Interviewer: The target is a bacterial EthD domain-containing protein.

Target sequence: MLKLTFCLRRLPSLSLEEFQDYWLNKHAPLVRTLQPVLGMVRYVQLHRMPGDLADGMRRVRGAPEPYDGVAELWWRSEGTWRSASLNPMAREANRLLLEDEAKFIDLPNSPLWLNREEMIYGELVKPS

Starting minibinder: MKKSKKEKRKALQKLADNYAKALQKLLDKFNKNDEEGNEDFEELPFKAFKAAIKAFFKEVEKID

Modelled complex:
């Protein structure tokens, strides 16, 4: 699995609510439509929950300001990603995504990187 | 108001799933033409892709 982590800061002109609404209700459907051409197998949006709990966790660590959200995207492999990216439809899909991201994301201040995951602990819990 | 926020989001998801299926078919045609070296058939799937994306955006506006 190839995993991308994308830490988002919103455009200064947007409230957190405006950012979250666009991300979930405008951007997410576009990503969902384009996923076959882009080759993604999983896409997750992590929406920031402001509040005293997270504030306390940051305060005890002296942690910096949080991002507004985190996108996590998975491809089957690096080879699958490289092969898909040569397709003209994938190139146009990536252009459309970047164009849409610029409408709500402060791209120069939103870092992204690829990951190798290491499972340390966890259990499978099904919702009831 | 005719639809709740939950209903609108579900409609957007279904719309996106329907267009994703259409784009998968275009990708399949593109890959088959590429393997056979038929450049004319590669151009047709790409033109159809752009038309589908335009149609998708129009349908999203109707749900909003």
């Amino acid at each position: 699995m190839l995993k991308l982590t994308f830490c988002l800061r919103r455009l200064p002109s947007l409230s957190l609510e405006e950012f979250q609404d666009y991300w979930l209700n405008k951007h997410a459907p576009l990503v969902r439509t384009l996923q076959p051409v882009l080759g993604m197998v999983r896409y997750v949006q992590l929406h920031r929950m402001p509040g005293d709990l997270a504030d306390g966790m940051r305060r005890v660590r002296g942690a910096p300001e949080p991002y507004d959200g985190v996108a996590e995207l998975w491809w089957r492999s690096e080879g699958t990603w490289r092969s898909a990216s040569l397709n003209p439809m994938a190139r146009e899909a990536n252009r459309l995504l970047l164009e849409d991201e610029a409408k709500f994301i402060d791209l120069p201040n939103s870092p992204l990187w690829l990951n190798r995951e290491e499972m340390i602990y966890g259990e499978l819990v099904k919702p009831s | 108001m005719k639809k709740s926020k939950k209903e609108k989001r579900k409609a957007l998801q279904k719309l996106a799933d329907n267009y994703a299926k259409a784009l998968q078919k275009l990708l399949d045609k593109f890959n088959k033409n590429d393997e056979e070296g038929n450049e004319d058939f590669e151009e047709l799937p790409f033109k159809a892709f752009k038309a589908a994306i335009k149609a998708f955006f129009k349908e999203v506006e109707k749900i909003d």

Designer: All structures and binding effects here are computed rather than measured, so they may be mistaken.

Interviewer: What happens with the binder swaps Gln13Lys, Phe49Tyr and Lys62Ala?

Designer: Gln13 touches target Arg32; Phe49, on helix 2, nestles among target Leu34, Val37, Met89, Glu92 and Ala93; Lys62 has no lasting contact. Predicted binding is much weaker. Lys13 keeps its partner, while Tyr49 hydrogen-bonds to the target backbone but leaves Leu34 and Val37. Losing that hydrophobic packing may contribute.

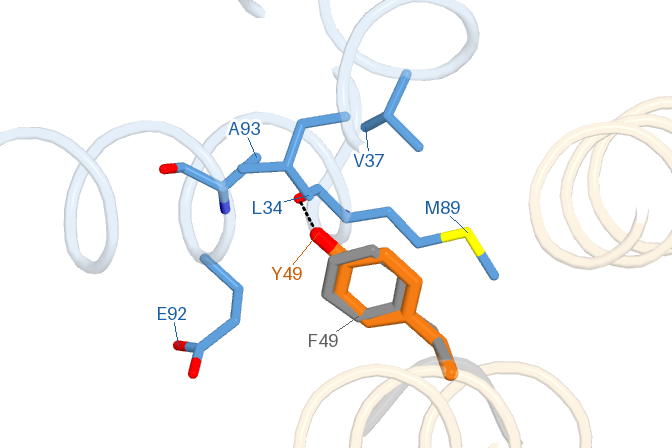
Phe49Tyr, with the old side chain gray, the new one orange, and target Leu34, Val37, Met89, Glu92 and Ala93 blue. Throughout, dashed lines are the polar contacts of just the one model drawn; some don't hold up in repeat predictions, and the text doesn't count them.

Interviewer: What about Ala11Leu and Asn33Ala?

Designer: Both sit on helix 1 without steadily touching the target. The variant scores above the start and becomes the parent sequence. Neither new residue engages the target, so direct contacts don't explain the gain.

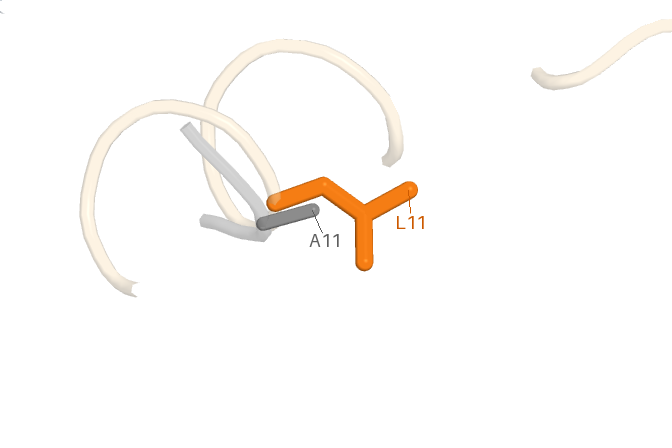
Ala11Leu, with no target residue near enough to draw.

Interviewer: And Leu23Arg, Leu26Ala and Asp64Ile?

Designer: On helix 1, Leu23 rests against target Thr33, Leu34 and Val37, and Leu26 grazes target Met89. The terminal Asp64 forms a salt bridge with target Lys26. Predicted binding is greatly reduced, and the binder cannot be placed reliably. Pushing a charge into a largely hydrophobic patch is one possible cause.

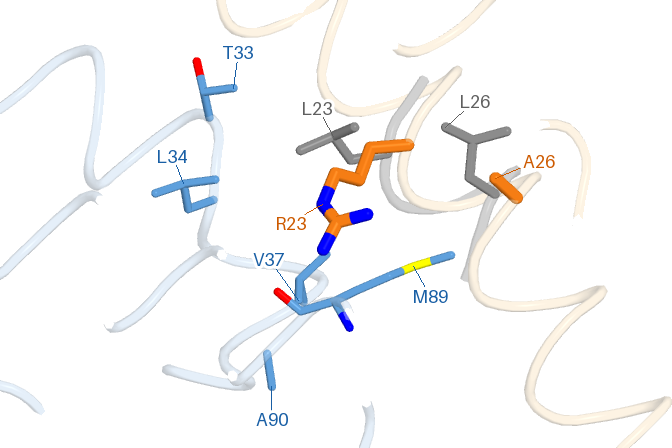
Leu23Arg and Leu26Ala, overlaid on the parent's pose, near target Thr33, Leu34, Val37 and Met89.

Interviewer: How does Leu23Ser with Phe56Leu fare?

Designer: Leu23 covers that same patch, and Phe56, on helix 2, lies against target Pro29, Leu30 and Thr33. This variant scores far below the parent sequence. Ser23 trades its packing for a hydrogen bond to the backbone of target Thr33, and Leu56 misses target Pro29. Together they probably bury too little nonpolar surface.

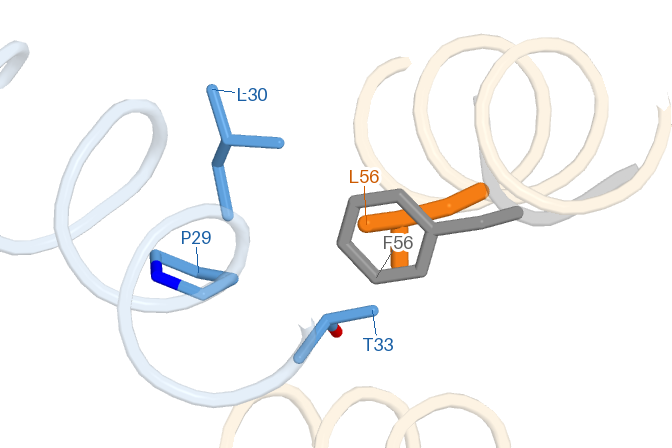
Phe56Leu beside target Pro29, Leu30 and Thr33.

Interviewer: What do Leu27Glu, Phe30Val and Phe46Tyr do?

Designer: Leu27 brushes target Pro36, Val37, Asn87 and Met89. The phenylalanines, one per helix, meet target Pro88 and Met89, with Phe30 also reaching Asn87. The swaps are predicted to diminish binding sharply. No dependable pose emerges, though added charge and a lost ring could suit this nonpolar surface poorly.

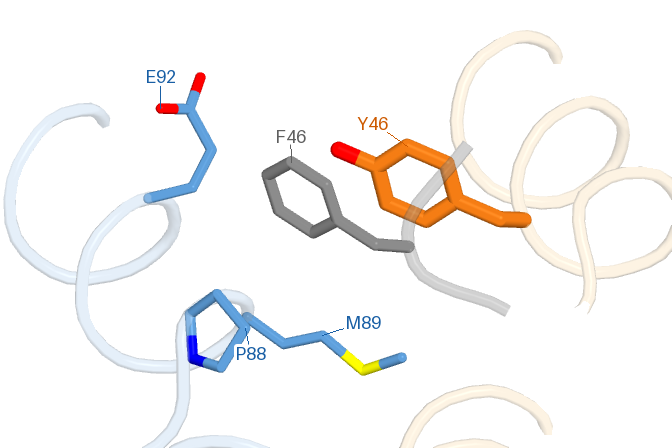
Phe46Tyr, overlaid on the parent's pose, with target Pro88, Met89 and Glu92.

Interviewer: And Gln24Lys, Phe46Trp and Ile53Trp?

Designer: Gln24 touches target Pro36, Phe46 meets target Pro88 and Met89, and Ile53, on helix 2, contacts target Leu96. Predicted binding is far weaker. Lys24 and Trp46 keep those partners, while Trp53 adds target Leu30, Leu34 and Ala93. Binder Tyr19, Ala20 and Phe49 each lose a contact, suggesting that the extra bulk disturbs the fit.

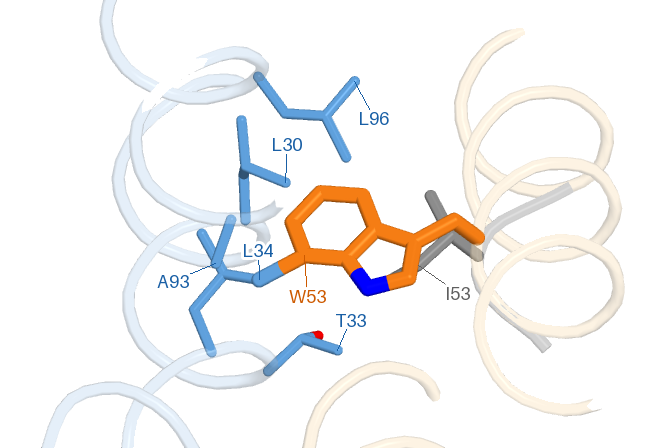
Ile53Trp among target Leu30, Thr33, Leu34, Ala93 and Leu96.

Interviewer: What about Leu12Phe, Ala20Arg and Gln24Asn?

Designer: Along helix 1, Leu12 meets target Asn25 and Pro29, Ala20 faces target Arg32, Thr33 and Pro36, and Gln24 shares that Pro36. Predicted binding is reduced. Phe12 adds target Lys26 and Asn24 keeps its partner, but Arg20 loses target Arg32, perhaps because like charges repel.

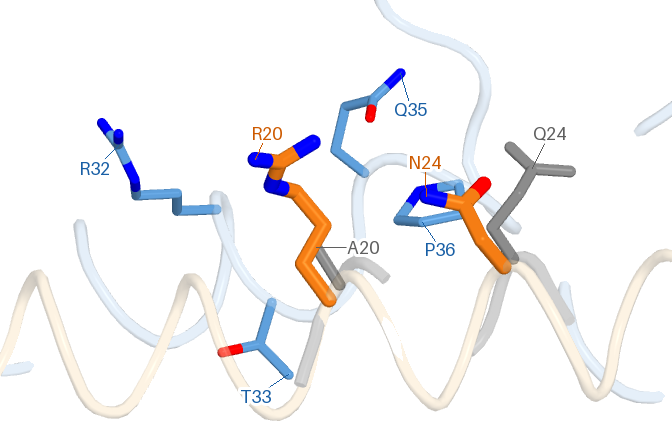
Ala20Arg and Gln24Asn near target Arg32, Thr33, Gln35 and Pro36.

Interviewer: How do Asp17Ser, Lys29Gln and Phe49Tyr compare?

Designer: Asp17, on helix 1, forms a salt bridge with target Arg32, Lys29 has no regular partner, and Phe49 touches target Leu34, Val37, Met89 and Glu92. The variant scores below the parent sequence. Ser17 only skims the arginine, Gln29 stays free, and Tyr49 again bonds to the target backbone while leaving Leu34. The missing salt bridge may matter.

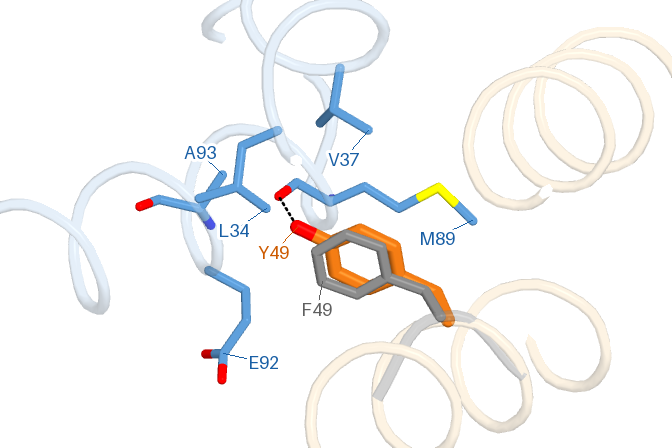
Phe49Tyr amid target Leu34, Val37, Met89, Glu92 and Ala93.

Interviewer: And Phe30Leu with Phe46Tyr?

Designer: Both original rings lie against target Pro88 and Met89. Predicted binding is weaker. Leu30 just reaches target Asn87, and Tyr46 shifts to target Glu92. Proline and methionine pair well with aromatic faces, so giving up that packing is a likely cost.

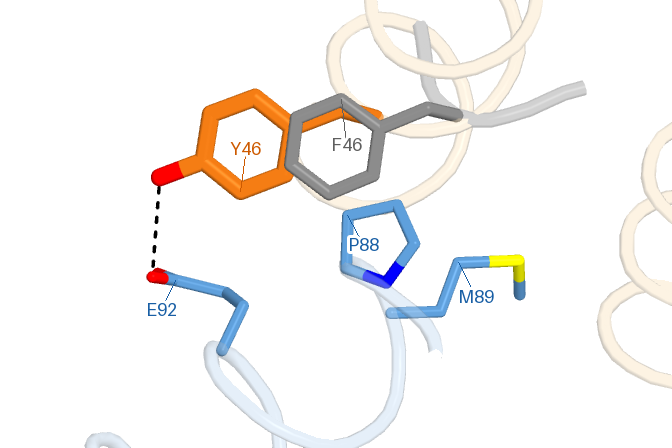
Phe46Tyr beside target Pro88, Met89 and Glu92.

Interviewer: What comes of Arg9Trp and Pro45Val?

Designer: Arg9, early in helix 1, leans on target Leu24, and Pro45, in helix 2, grazes target Met89. Predicted binding is essentially unchanged, so the parent sequence stays. Trp9 touches the same leucine and Val45 has no steady partner. The large ring apparently adds little.

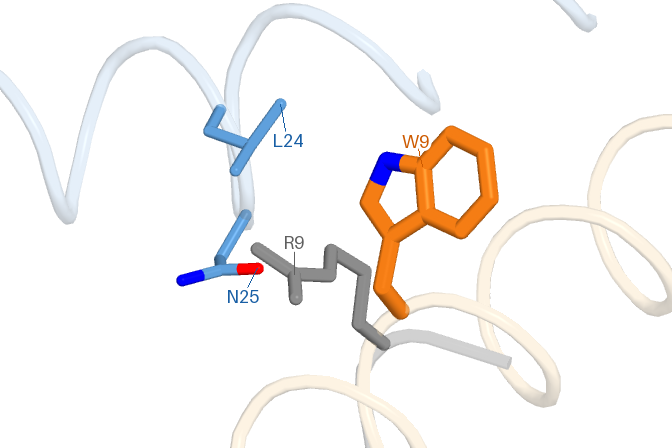
Arg9Trp near target Leu24 and Asn25.

Interviewer: And Ala20Glu with Leu27Met?

Designer: Ala20 sits against target Arg32, Thr33 and Pro36, while Leu27 makes only glancing contacts. The pair is predicted to diminish binding. Yet Glu20 gains a salt bridge to target Arg32, and Met27 settles on target Val37 and Met89. Glu20 does lose target Thr33, hinting that long side chains fit poorly here.

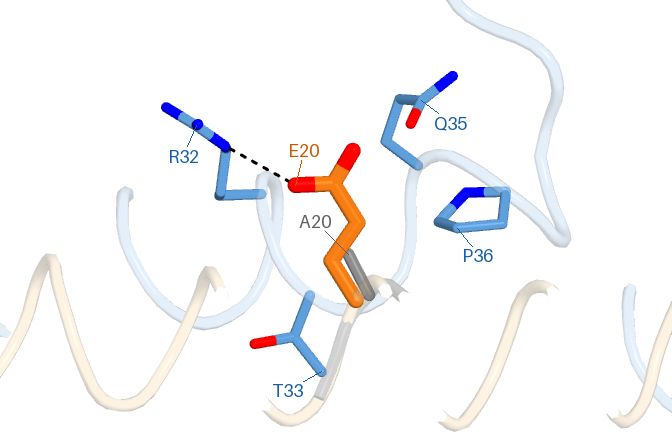
Ala20Glu with target Arg32, Thr33, Gln35 and Pro36.

Interviewer: What about Leu12Arg, Phe49Tyr and Val60Leu?

Designer: Leu12 touches target Asn25 and Pro29, Phe49 spans target Leu34, Val37, Met89 and Glu92, and Val60, late in helix 2, brushes target Lys26. Predicted binding is stronger, making this the parent sequence. Arg12 hydrogen-bonds to target Asn25, Tyr49 bonds to the backbone of target Met89, and Leu60 presses against target Lys26 and Pro29. Tyr49 also appears in two losing variants, so its companions may supply the gain.

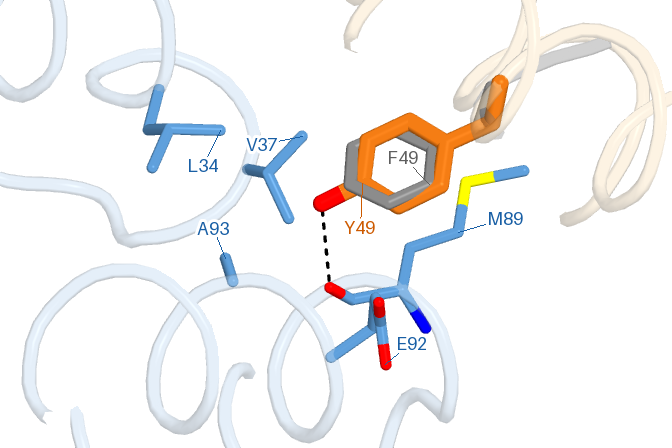
Phe49Tyr among target Leu34, Val37, Met89, Glu92 and Ala93.

Interviewer: How do Arg9Tyr, Leu27Asp and Phe56Met fare?

Designer: Arg9 meets target Leu24, Leu27 now rests on target Met89, and Phe56 covers target Pro29, Leu30 and Thr33. This variant scores below the parent sequence. Tyr9 keeps its contact, Asp27 hardly reaches the target, and Met56 loses target Thr33. Thinner packing and a charge beside nonpolar residues are plausible causes.

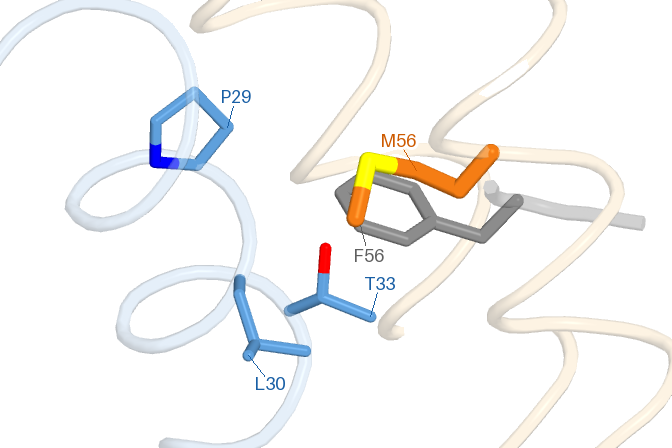
Phe56Met beside target Pro29, Leu30 and Thr33.

Interviewer: And Gln13Glu with Ala20Ser?

Designer: Gln13 touches target Arg32, and Ala20 meets target Thr33 and Pro36. Predicted binding is about the same, and neither swap is kept. Ser20 preserves those contacts, consistent with a small residue fitting. Glu13 adds a salt bridge to the arginine, possibly offset by the cost of shedding water.

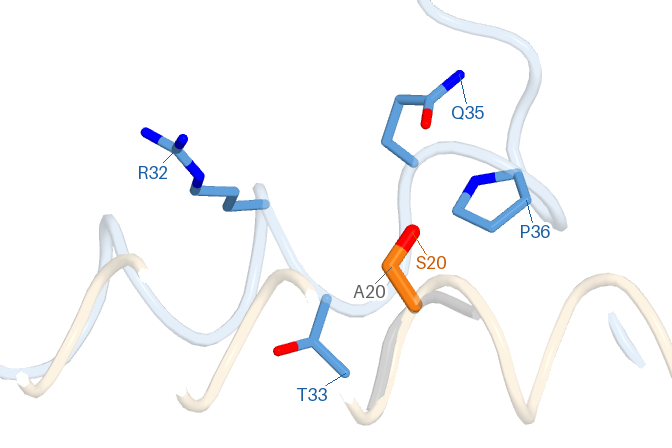
Ala20Ser near target Arg32, Thr33, Gln35 and Pro36.

Interviewer: What do Arg9Gln, Asp17Asn and Leu23Val do?

Designer: Arg9 lies on target Leu24, Asp17 pairs with target Arg32, and Leu23 touches target Thr33 and Val37. The swaps are predicted to boost binding, and all carry forward. Gln9 adds a hydrogen bond to target Asn25, Asn17 hydrogen-bonds to the arginine, and Val23 moves to target Pro36. Binder Tyr49 now reaches target Leu34 and Val37, so the helices may seat better.

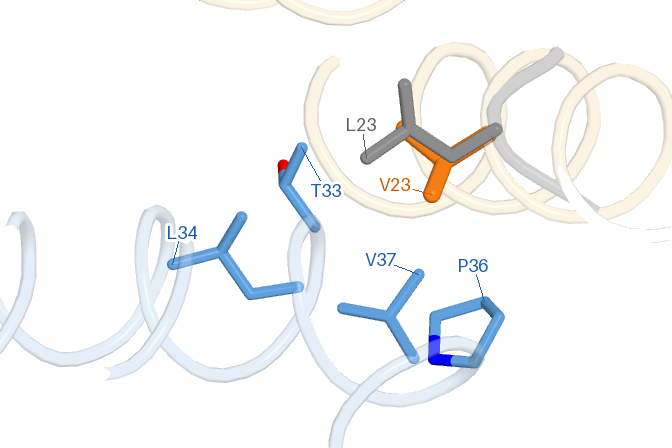
Leu23Val with target Thr33, Leu34, Pro36 and Val37.

Interviewer: And Val23Asp with Phe56Thr?

Designer: Val23 contacts target Pro36, and Phe56 still covers target Pro29, Leu30 and Thr33. Predicted binding is much weaker, with no trustworthy placement of the binder. Making both hydrophobic residues polar probably removes important packing.

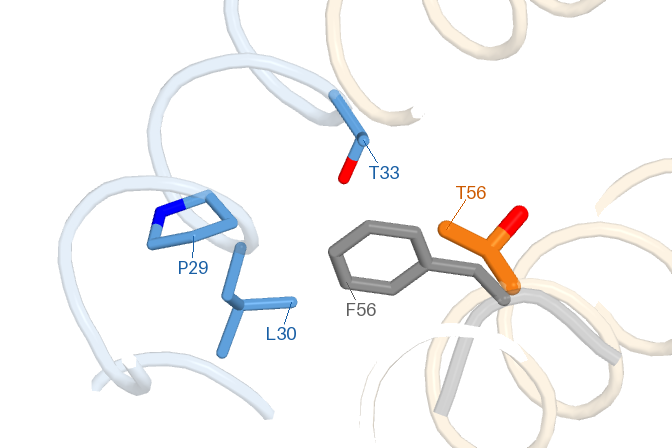
Phe56Thr beside target Pro29, Leu30 and Thr33.

Interviewer: What about Pro45Val and Lys54Ala?

Designer: Neither helix 2 residue consistently touches the target. Predicted binding is improved, and this becomes the parent sequence. The replacements make no steady contacts either. Removing proline might stabilize the helix, but Pro45Val brings no gain alongside Arg9Trp, so the cause is uncertain.

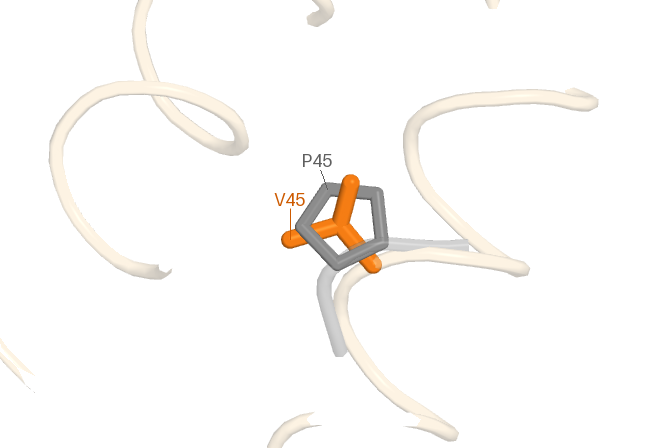
Pro45Val, with no target residue close enough to show.

Interviewer: And Lys10Ala with Asn17Asp?

Designer: Lys10, on helix 1, lacks a stable partner, while Asn17 hydrogen-bonds to target Arg32. Predicted binding is effectively unchanged, so the parent sequence stands. Ala10 remains free and Asp17 restores the salt bridge, suggesting that either way of engaging the arginine serves.

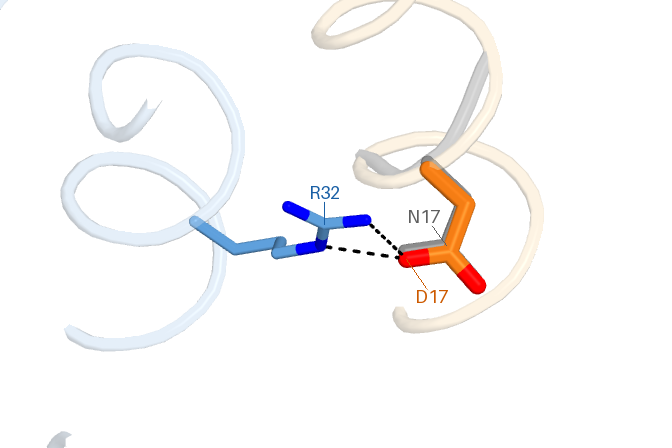
Asn17Asp beside target Arg32.

Interviewer: Which design comes out best overall?

Designer: It carries Arg9Gln, Ala11Leu, Leu12Arg, Asp17Asn, Leu23Val, Asn33Ala, Pro45Val, Phe49Tyr, Lys54Ala and Val60Leu, and scores far above the start.

Its sequence is: MKKSKKEKQKLRQKLANNYAKAVQKLLDKFNKADEEGNEDFEELVFKAYKAAIAAFFKELEKID

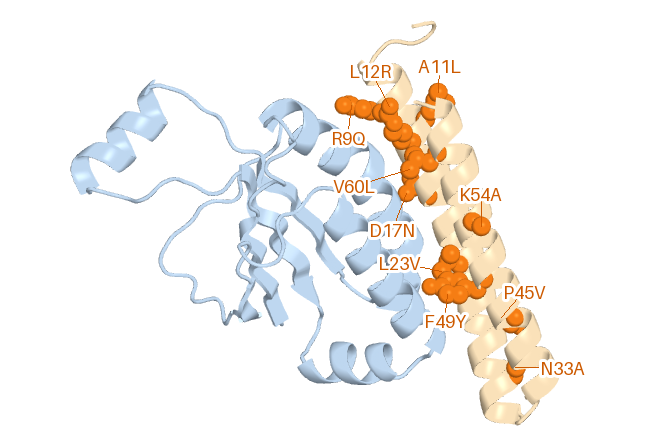
The final complex, with the target pale blue, the binder pale orange, and side chains that differ from the start as orange spheres.

Interviewer: What does this target want from a binder?

Designer: The predictions favor hydrophobic cover in two places: binder Phe56 and Leu60 around target Pro29, and binder Leu27, Phe30 and Phe46 around target Met89. Binder position 49 adds another ring there, though tyrosine's value seems to depend on the accompanying swaps. Near target Thr33 and Pro36, they favor a small residue at binder position 20 and an aliphatic one at 23. Polar partners suit the edge, with binder Gln9 and Arg12 near target Asn25, and asparagine or aspartate at binder position 17 facing target Arg32.

Because the swaps come in groups, these preferences are inferences. The predictions argue against charged or polar residues at binder positions 23 and 27, long side chains at 20, losing the rings at 30 and 56, and paired tryptophans at 46 and 53. An extra hydrogen bond or salt bridge does not reliably make up for lost packing.